The target was a PqqD family protein, or possibly one domain of it, from an unclassified Actinomadura. Its binding site combined a helical face, where acidic side chains bordered a nonpolar patch, with a neighboring strand and loop. The binder was a 124-residue nanobody, numbered here sequentially along the chain.

Target sequence: MTVYAPAGGVECNDLGEQMLLTTPSGKYLVLEGTAVVLWRLIDGSRTLDDLAAACGREYEGDPAQIRRDLAEVLDDWAGRGLVTAAA

Starting nanobody: QVQLVESGGSLVQPGGSLRLSCAASGRTLFLDTMGWFRQAPGKEREFVAAIRLSRGSTNYADSAKGRFTLSRDNTKNTVYLQMNSLKPDDTAVYYCAADLGYSGTVDENDFQYWGQGTQVTVSS

Here is the predicted structure of the unmutated complex.
């Protein structure tokens, strides 16, 4: 089973309503809204199903669509070097 | 995919008012910014107004300040642009735009999702 964790060397500055992520190469990303909630859940212990369940409790919508949205965001963040997927 | 549907574009006389609507549907879980751009014939597309959905804060182009008001309906992922004191120079196609809260962009012209546009014409 695949769990998600922050990629090595990513620094996080939690500003409350915003979050600043910085990669070791010095690139940065500002997270807002639901993305902040998702990042706080990524700690090396949660699968996609775990993340979808956590988000489904807070957000109305089709559970299958929520899972697809999360999968797409996690793929995007992995491509930016922000998260890793591990078995 | 986020789909944006604009409505409310019309022909109005100078000094008139018009309200534009934009509804977002689809992958809205991470939607954080919605706004309006416009493009007059022969001109580049220009920013009009945007709102941060998580914070409710708004930003307006100088040409819109004092005349246009951007608001939102939190329950439906819909934003409204109330346009008052309309002038012929406001004639343009108005586009709704939206971005997700993890895109990293702060560029007002670099939104990820766009509607088809709605025509606003201010003429006698």
């Amino acid at each position: 089973m695949t769990v998600y964790a922050p990629a090595g060397g990513v620094e996080c500055n939690d500003l409350g309503e915003q979050m600043l992520l910085t990669t070791p190469s010095g690139k940065y990303l500002v997270l807002e809204g639901t993305a902040v909630v998702l990042w706080r859940l990524i700690d090396g212990s949660r699968t996609l199903d775990d993340l979808a369940a956590a988000c489904g409790r807070e957000y109305e919508g089709d559970p299958a669509q929520i899972r697809r949205d999360l999968a797409e965001v996690l793929d995007d963040w992995a491509g930016r070097g922000l998260v890793t997927a591990a078995a | 995919q986020v789909q944006l549907v604009e409505s409310g574009g019309s022909l109005v006389q100078p000094g008139g008012s018009l309200r534009l609507s934009c509804a977002a549907s689809g992958r809205t879980l991470f939607l954080d910014t919605m706004g309006w751009f416009r493009q007059a014939p022969g001109k580049e597309r220009e920013f009009v107004a945007a709102i941060r959905l998580s914070r409710g804060s708004t930003n307006y182009a100088d040409s819109a300040k004092g005349r246009f008001t951007l608001s939102r309906d939190n329950t439906k992922n819909t934003v409204y642009l109330q346009m008052n004191s309309l002038k012929p120079d406001d004639t343009a196609v108005y586009y709704c735009a939206a971005d997700l809260g993890y895109s990293g962009t702060v560029d007002e012209n670099d939104f990820q999702y766009w509607g088809q546009g709605t025509q606003v014409t201010v003429s006698s």

Nothing was measured in a lab: every structure and every effect on binding was computed.

In the starting model, the binder's CDR1 lay against the target's helices, with Phe30 on the nonpolar patch and Arg27 paired with target Asp69 and Glu72. Two CDR2 arginines, Arg52 and Arg55, formed salt bridges with Glu32 in the target's loop. CDR3 made contact through Gly101 and Tyr102.

## Mutant 1: positions 27, 30, 101 and 102

This mutant had lysine in place of Arg27, serine in place of Phe30, phenylalanine in place of Gly101 and isoleucine in place of Tyr102. Predicted binding weakened relative to the running best, then the starting design. No reliable pose emerged. Serine could hardly have covered target Thr34, Ala35, Leu38, Leu70 and Val73 as the Phe30 ring had, but no single replacement could be blamed.

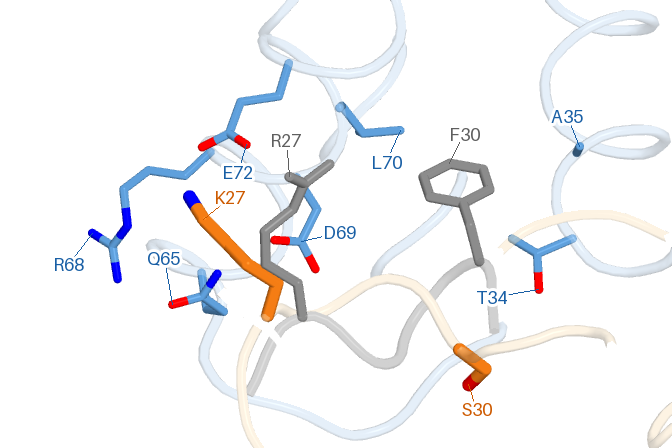
Serine in place of Phe30 and lysine in place of Arg27, overlaid on the earlier pose near target Thr34, Asp69 and Glu72, with old side chains gray, new ones orange and target residues blue. Dashes in these pictures mark polar contacts in a single prediction; some don't hold up in repeat predictions, and the text doesn't count them.

## Mutant 2: position 52

With histidine in place of Arg52 in CDR2, binding was predicted to be reduced. The arginine had formed a salt bridge with target Glu32, and the mutant could not be placed with confidence. Histidine, shorter and mostly uncharged, probably could not sustain that pairing.

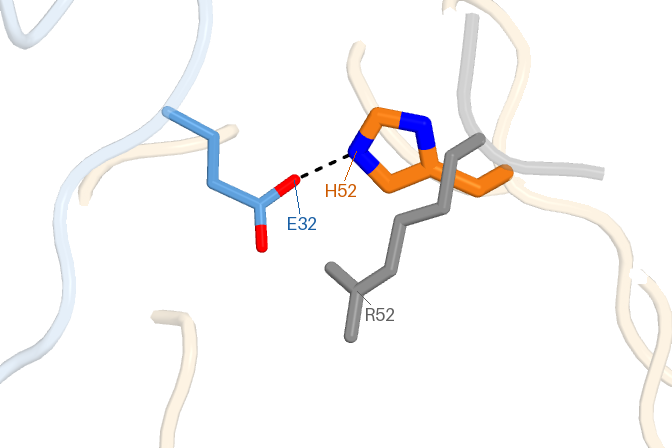
Histidine in place of Arg52, with target Glu32.

## Mutant 3: position 29

After arginine was put in place of Leu29 in CDR1, computed affinity roughly held. Leucine had packed against target Thr34, Tyr59, Asp69 and Leu70. Arginine kept the backbone hydrogen bond to Thr34, lay against Tyr59, Ile66 and Asp69, and added a salt bridge to Asp69 and a hydrogen bond to the Glu60 backbone.

The pose shifted, however, and binder Gly101 and Tyr102 lost their respective contacts with target Glu32 and Val73. Gains and losses apparently canceled, and the replacement was not kept.

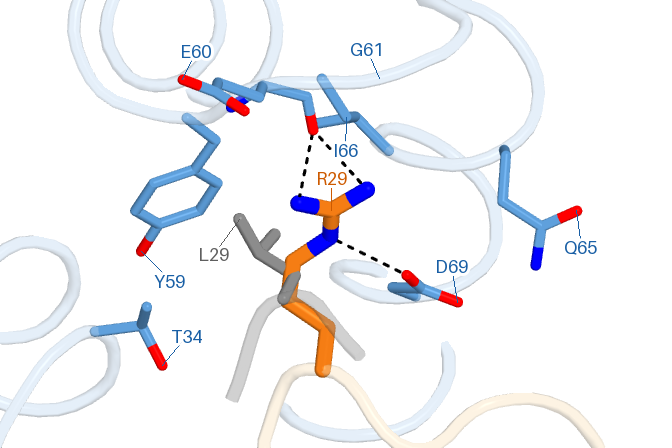
Arginine in place of Leu29, with target Thr34, Tyr59, Glu60, Ile66 and Asp69.

## Mutant 4: position 101

With arginine in place of Gly101 in CDR3, modelled binding was worse. Glycine had made a backbone-to-backbone hydrogen bond with target Glu32. A long, positive side chain may have suited this spot poorly, though there was no dependable pose to show why.

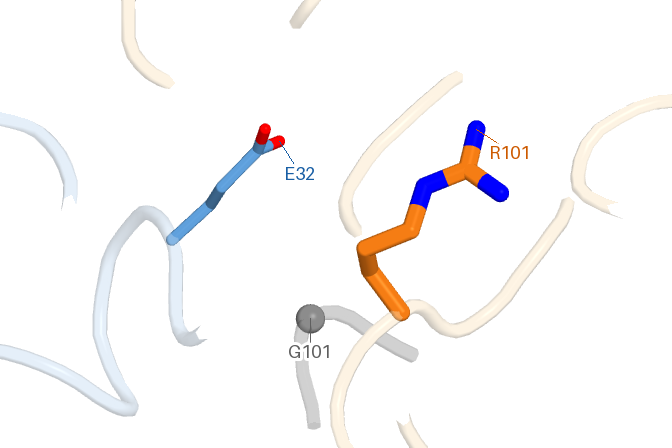
Arginine in place of Gly101, with target Glu32.

## Mutant 5: position 102

Given arginine in place of Tyr102 in CDR3, affinity was expected to decrease. The tyrosine had rested on target Val73 and Trp77, and the mutant's position was left uncertain. Setting a charge against those nonpolar side chains was plausibly costly.

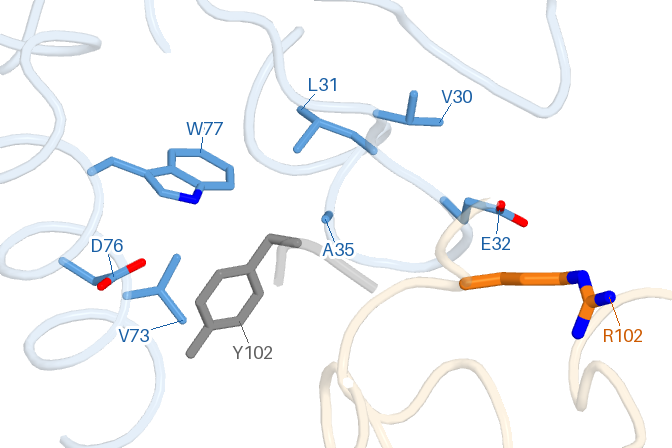
Arginine in place of Tyr102, overlaid on the earlier pose near target Val73, Asp76 and Trp77.

## Mutant 6: positions 27 and 101

For threonine in place of Arg27 together with valine in place of Gly101, predicted affinity exceeded that of the running best. Threonine gave up the salt bridges to target Asp69 and Glu72 but still touched the first and hydrogen-bonded to the second. Valine exchanged glycine's backbone bond to target Glu32 for packing against Arg80.

The binder resettled, with Asp99 pairing with target Arg80, Leu100 reaching Asp76 and Tyr102 bonding backbone to backbone with Val30. Binder Phe30 left target Ala35, and Tyr102 left Val73. The new CDR3 contacts may have outweighed the losses, though neither replacement was tested alone. Both were carried forward.

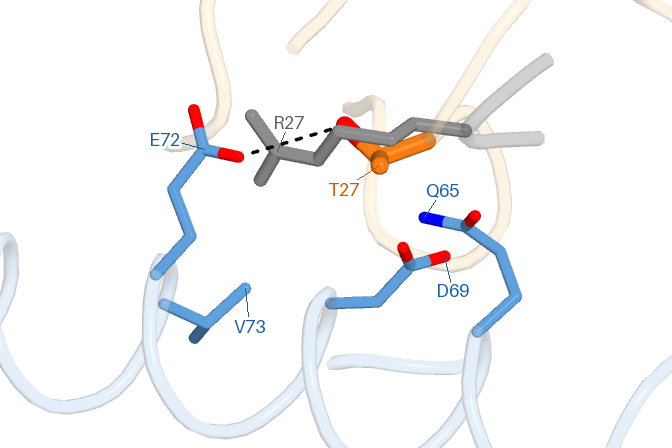
Threonine in place of Arg27, with target Gln65, Asp69, Glu72 and Val73.

## Mutant 7: position 55

The replacement was asparagine in place of Arg55 in CDR2, and predicted binding weakened. In the running best, this arginine packed against target Glu32, no longer forming a salt bridge. The mutant lacked a trustworthy pose, suggesting that arginine's reach or its charge near the acidic loop still mattered.

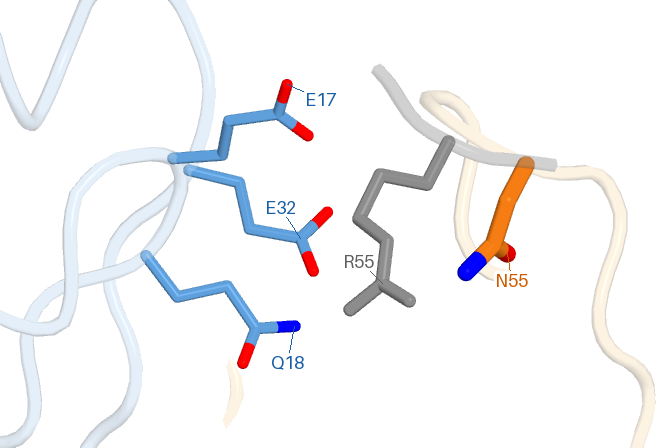
Asparagine in place of Arg55, with target Glu17, Gln18 and Glu32.

## Mutant 8: positions 52 and 103

With asparagine in place of Arg52 and tyrosine in place of Ser103, binding was predicted to be reduced. Arg52 had been pairing with target Glu32 and hydrogen-bonding to the Val30 backbone, whereas Ser103 in CDR3 only grazed target Tyr28 and Leu29. No clear binding mode was found. Losing the arginine was the likelier cause, but the tyrosine's effect could not be separated.

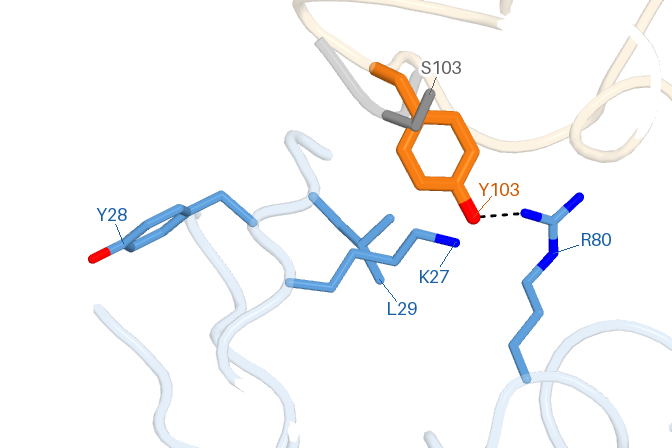
Tyrosine in place of Ser103, with target Lys27, Tyr28, Leu29 and Arg80.

## Mutant 9: position 52

As a result of glutamate in place of Arg52, computed affinity decreased. The model could not settle on a pose. Reversing the charge removed the salt bridge partner of target Glu32 and presumably set two repelling carboxylates side by side.

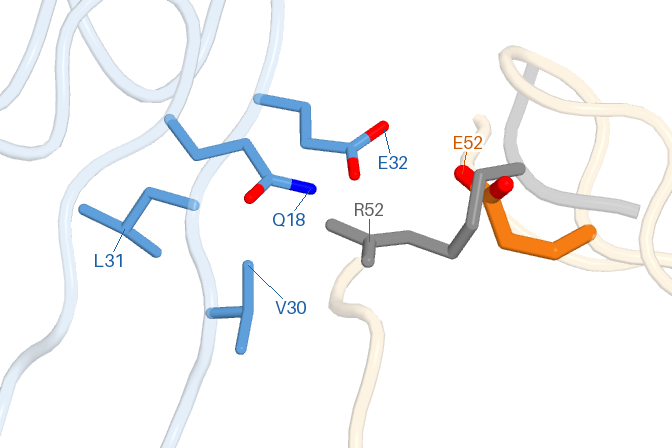
Glutamate in place of Arg52, with target Gln18, Val30, Leu31 and Glu32.

## Mutant 10: position 52

With serine in place of Arg52, modelled binding was worse. The placement was again unreliable. Since serine is small and neutral, crowding or repulsion seemed an unlikely cause. The shared problem at this position was more probably the loss of arginine's long, positive reach to target Glu32.

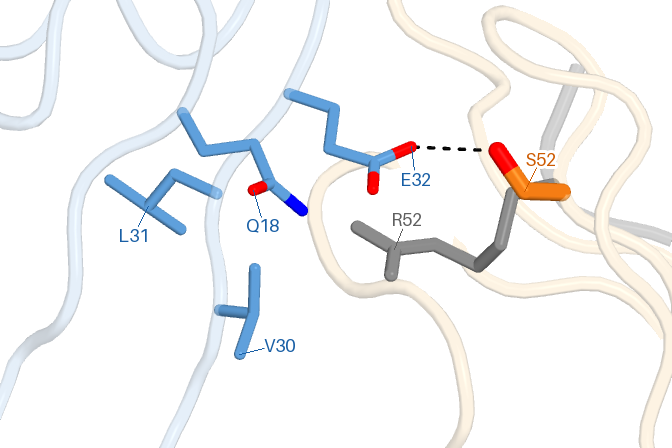
Serine in place of Arg52, with target Gln18, Val30, Leu31 and Glu32.

## Mutant 11: position 100

Given tyrosine in place of Leu100 in CDR3, affinity was expected to increase greatly. Leucine had packed on target Val73 and Asp76, and tyrosine extended that contact to Glu72. A broad ring with a polar tip probably suited this partly nonpolar, partly acidic stretch of helix.

In CDR1, Gly26 gained a backbone hydrogen bond to target Gln65, while Thr27 touched Arg68 and lost its bond to Glu72. The mutant became the running best.

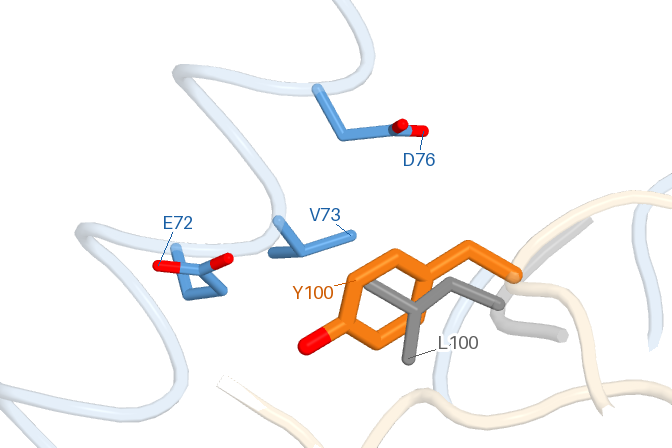
Tyrosine in place of Leu100, with target Glu72, Val73 and Asp76.

## Mutant 12: positions 32, 52, 100 and 101

This mutant combined arginine in place of Asp32, lysine in place of Arg52, aspartate in place of Tyr100 and isoleucine in place of Val101. Its predicted affinity trailed that of the running best by a wide margin, and no credible complex was obtained.

Removing binder Asp32 could have eased repulsion from target Glu32. But aspartate at 100 would have faced target Glu72 and Asp76 with a like charge, and lysine might not have matched arginine's hold on Glu32. The individual effects remained unresolved.

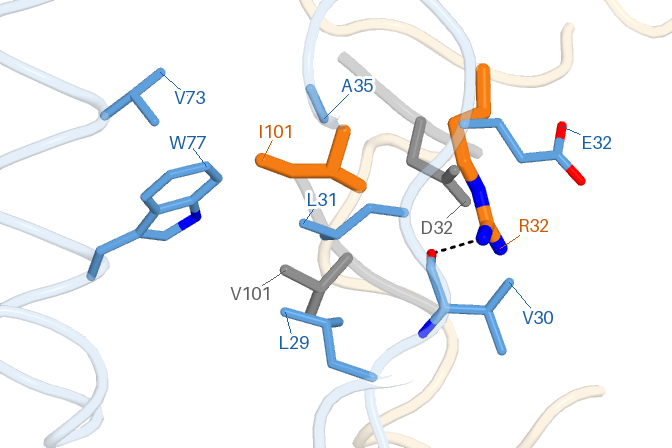
Isoleucine in place of Val101 and arginine in place of Asp32, with target Leu29, Leu31, Glu32 and Trp77.

## Mutant 13: position 102

The replacement was isoleucine in place of Tyr102, and predicted binding weakened. Tyrosine's backbone had hydrogen-bonded to that of target Val30, but isoleucine only brushed target Leu29 and Val30. Binder Val101 picked up packing on target Leu29, which apparently did not make up for the lost bond to the strand.

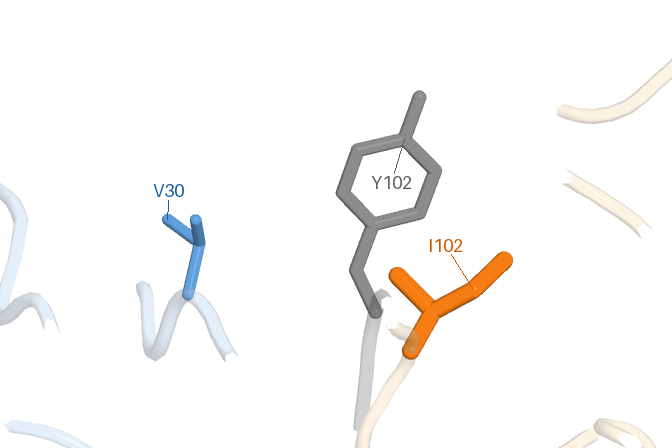
Isoleucine in place of Tyr102, with target Val30.

## Mutant 14: position 54

With alanine in place of Ser54 in CDR2, binding was predicted to be enhanced. Both residues packed against target Glu32, so the hydroxyl seemed dispensable. The only new contact was between binder Val101 and target Leu29, and the contacts did not clearly explain the gain. Alanine was carried forward.

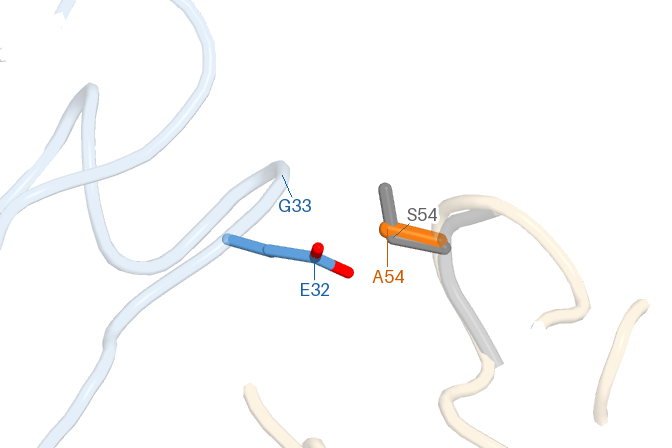
Alanine in place of Ser54, with target Glu32 and Gly33.

## Mutant 15: position 101

As a result of lysine in place of Val101, computed affinity decreased sharply. Valine had packed on target Leu29 and Arg80. Lysine lost Leu29 and brought its positive charge close to Arg80, so repulsion probably compounded the poorer packing. This fitted the earlier result with arginine here. CDR1 made a few new contacts, but Thr28 lost its backbone hydrogen bond to target Asp69.

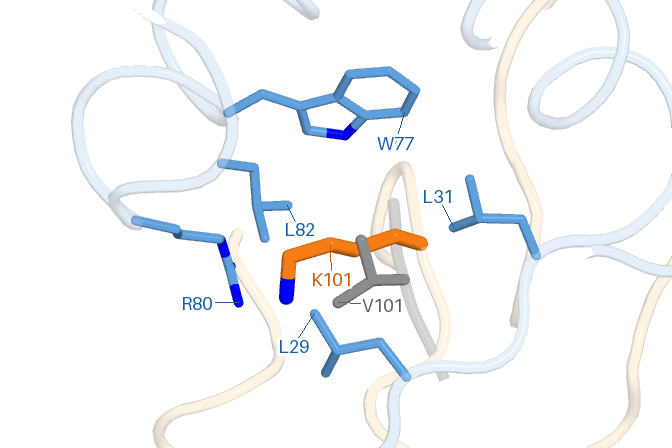
Lysine in place of Val101, with target Leu29, Leu31, Trp77 and Arg80.

## Mutant 16: positions 29, 32, 102 and 112

With methionine in place of Leu29, asparagine in place of Asp32, isoleucine in place of Tyr102 and serine in place of Gln112, modelled binding was better.

Methionine kept leucine's contacts and added packing on target Ile66 and a backbone hydrogen bond to Asp69. Asparagine removed a negative charge beside target Glu32 and bonded to its backbone. Isoleucine this time retained the backbone bond to target Val30 and packed on Val30 and Glu32. Ser112 in CDR3 hydrogen-bonded to target Arg80, which glutamine had scarcely reached. Binder Val101 also gained target Leu31, while Arg52 lost its bond to the Val30 backbone.

All four replacements were kept, and none could be credited alone. Isoleucine at 102 had been unfavorable by itself, so its effect may have depended on the other changes.

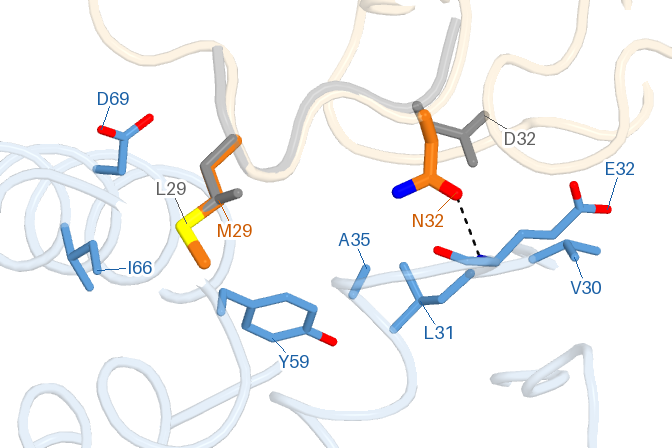
Methionine in place of Leu29 and asparagine in place of Asp32, with target Glu32, Tyr59, Ile66 and Asp69.

## Mutant 17: position 32

Given isoleucine in place of Asn32 in CDR1, affinity was expected to decrease greatly. Isoleucine packed on target Leu31 and Ala35 but could not make asparagine's hydrogen bond to the Glu32 backbone. Binder Arg52 and Ala54 lost their packing on target Glu32, Ile102 lost its packing on Val30, and Asp99 came near the like charge of Asp76. The branched nonpolar side chain seemed to have unsettled the contacts around the target's loop.

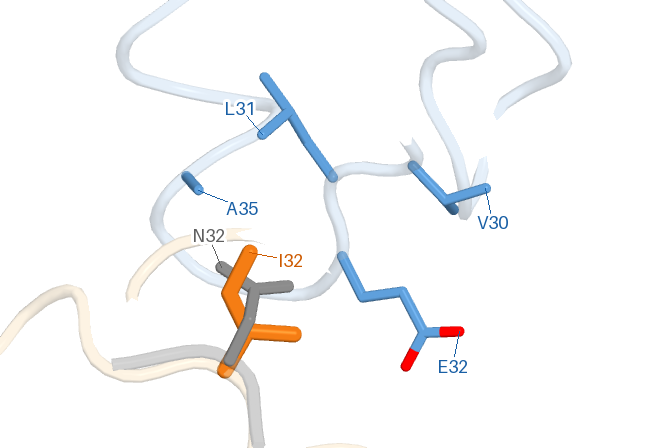
Isoleucine in place of Asn32, with target Val30, Leu31, Glu32 and Ala35.

## Mutant 18: position 30

For leucine in place of Phe30 in CDR1, predicted affinity fell far short of the running best. Leucine kept target Thr34 and Val73 and touched Ala35, but lost Leu38, Asp69 and Leu70. Binder Thr28 and Met29 also lost their backbone bonds to target Asp69, which new bonds to Glu72 did not offset. Leucine was probably too small to fill the patch and hold CDR1 in position.

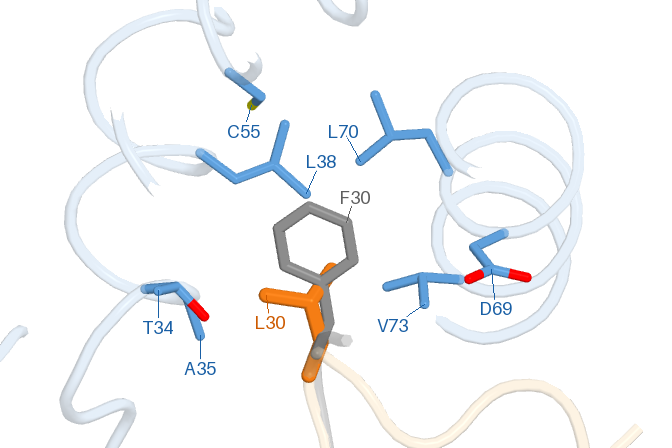
Leucine in place of Phe30, with target Thr34, Leu38, Asp69, Leu70 and Val73.

## The final design

Mutant 16 was the best overall, with a confidently modelled interface and far better predicted binding than the start. It carried Thr27, Met29, Asn32, Ala54, Tyr100, Val101, Ile102 and Ser112 as replacements.

Final nanobody: QVQLVESGGSLVQPGGSLRLSCAASGTTMFLNTMGWFRQAPGKEREFVAAIRLARGSTNYADSAKGRFTLSRDNTKNTVYLQMNSLKPDDTAVYYCAADYVISGTVDENDFSYWGQGTQVTVSS

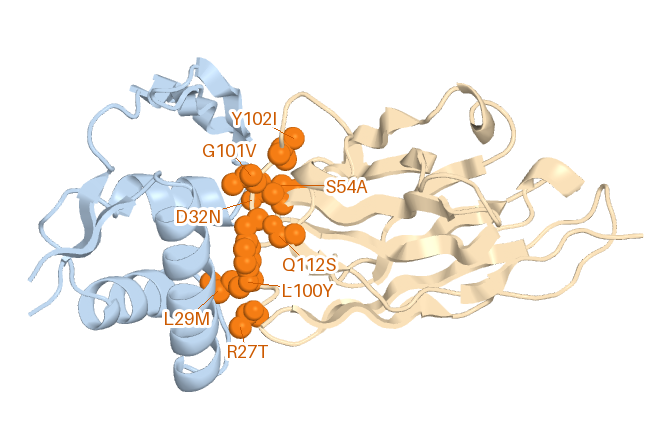
The whole final complex, with the target pale blue, the binder pale orange and side chains that differ from the start as orange spheres.

## What the predictions favored

On the target's helices, the predictions favored aromatic rings: binder Phe30 on the patch around Leu38, Leu70 and Val73, and Tyr100 along Glu72, Val73 and Asp76. Backbone bonds from CDR1 to target Thr34 and Asp69 supported this arrangement, while salt bridges from binder position 27 proved dispensable.

Around target Glu32, they favored arginines at binder positions 52 and 55, alanine at 54 and a neutral hydrogen-bonding residue at 32. Along the target's strand, the best design had a small nonpolar residue at 101 and a backbone bond from 102 to Val30, with binder Asp99 and Ser112 engaging the nearby Arg80.

The changes to avoid, by these predictions, were shrinking Phe30, giving up either CDR2 arginine, placing a branched nonpolar residue at 32, and putting a positive charge at 101 or 102.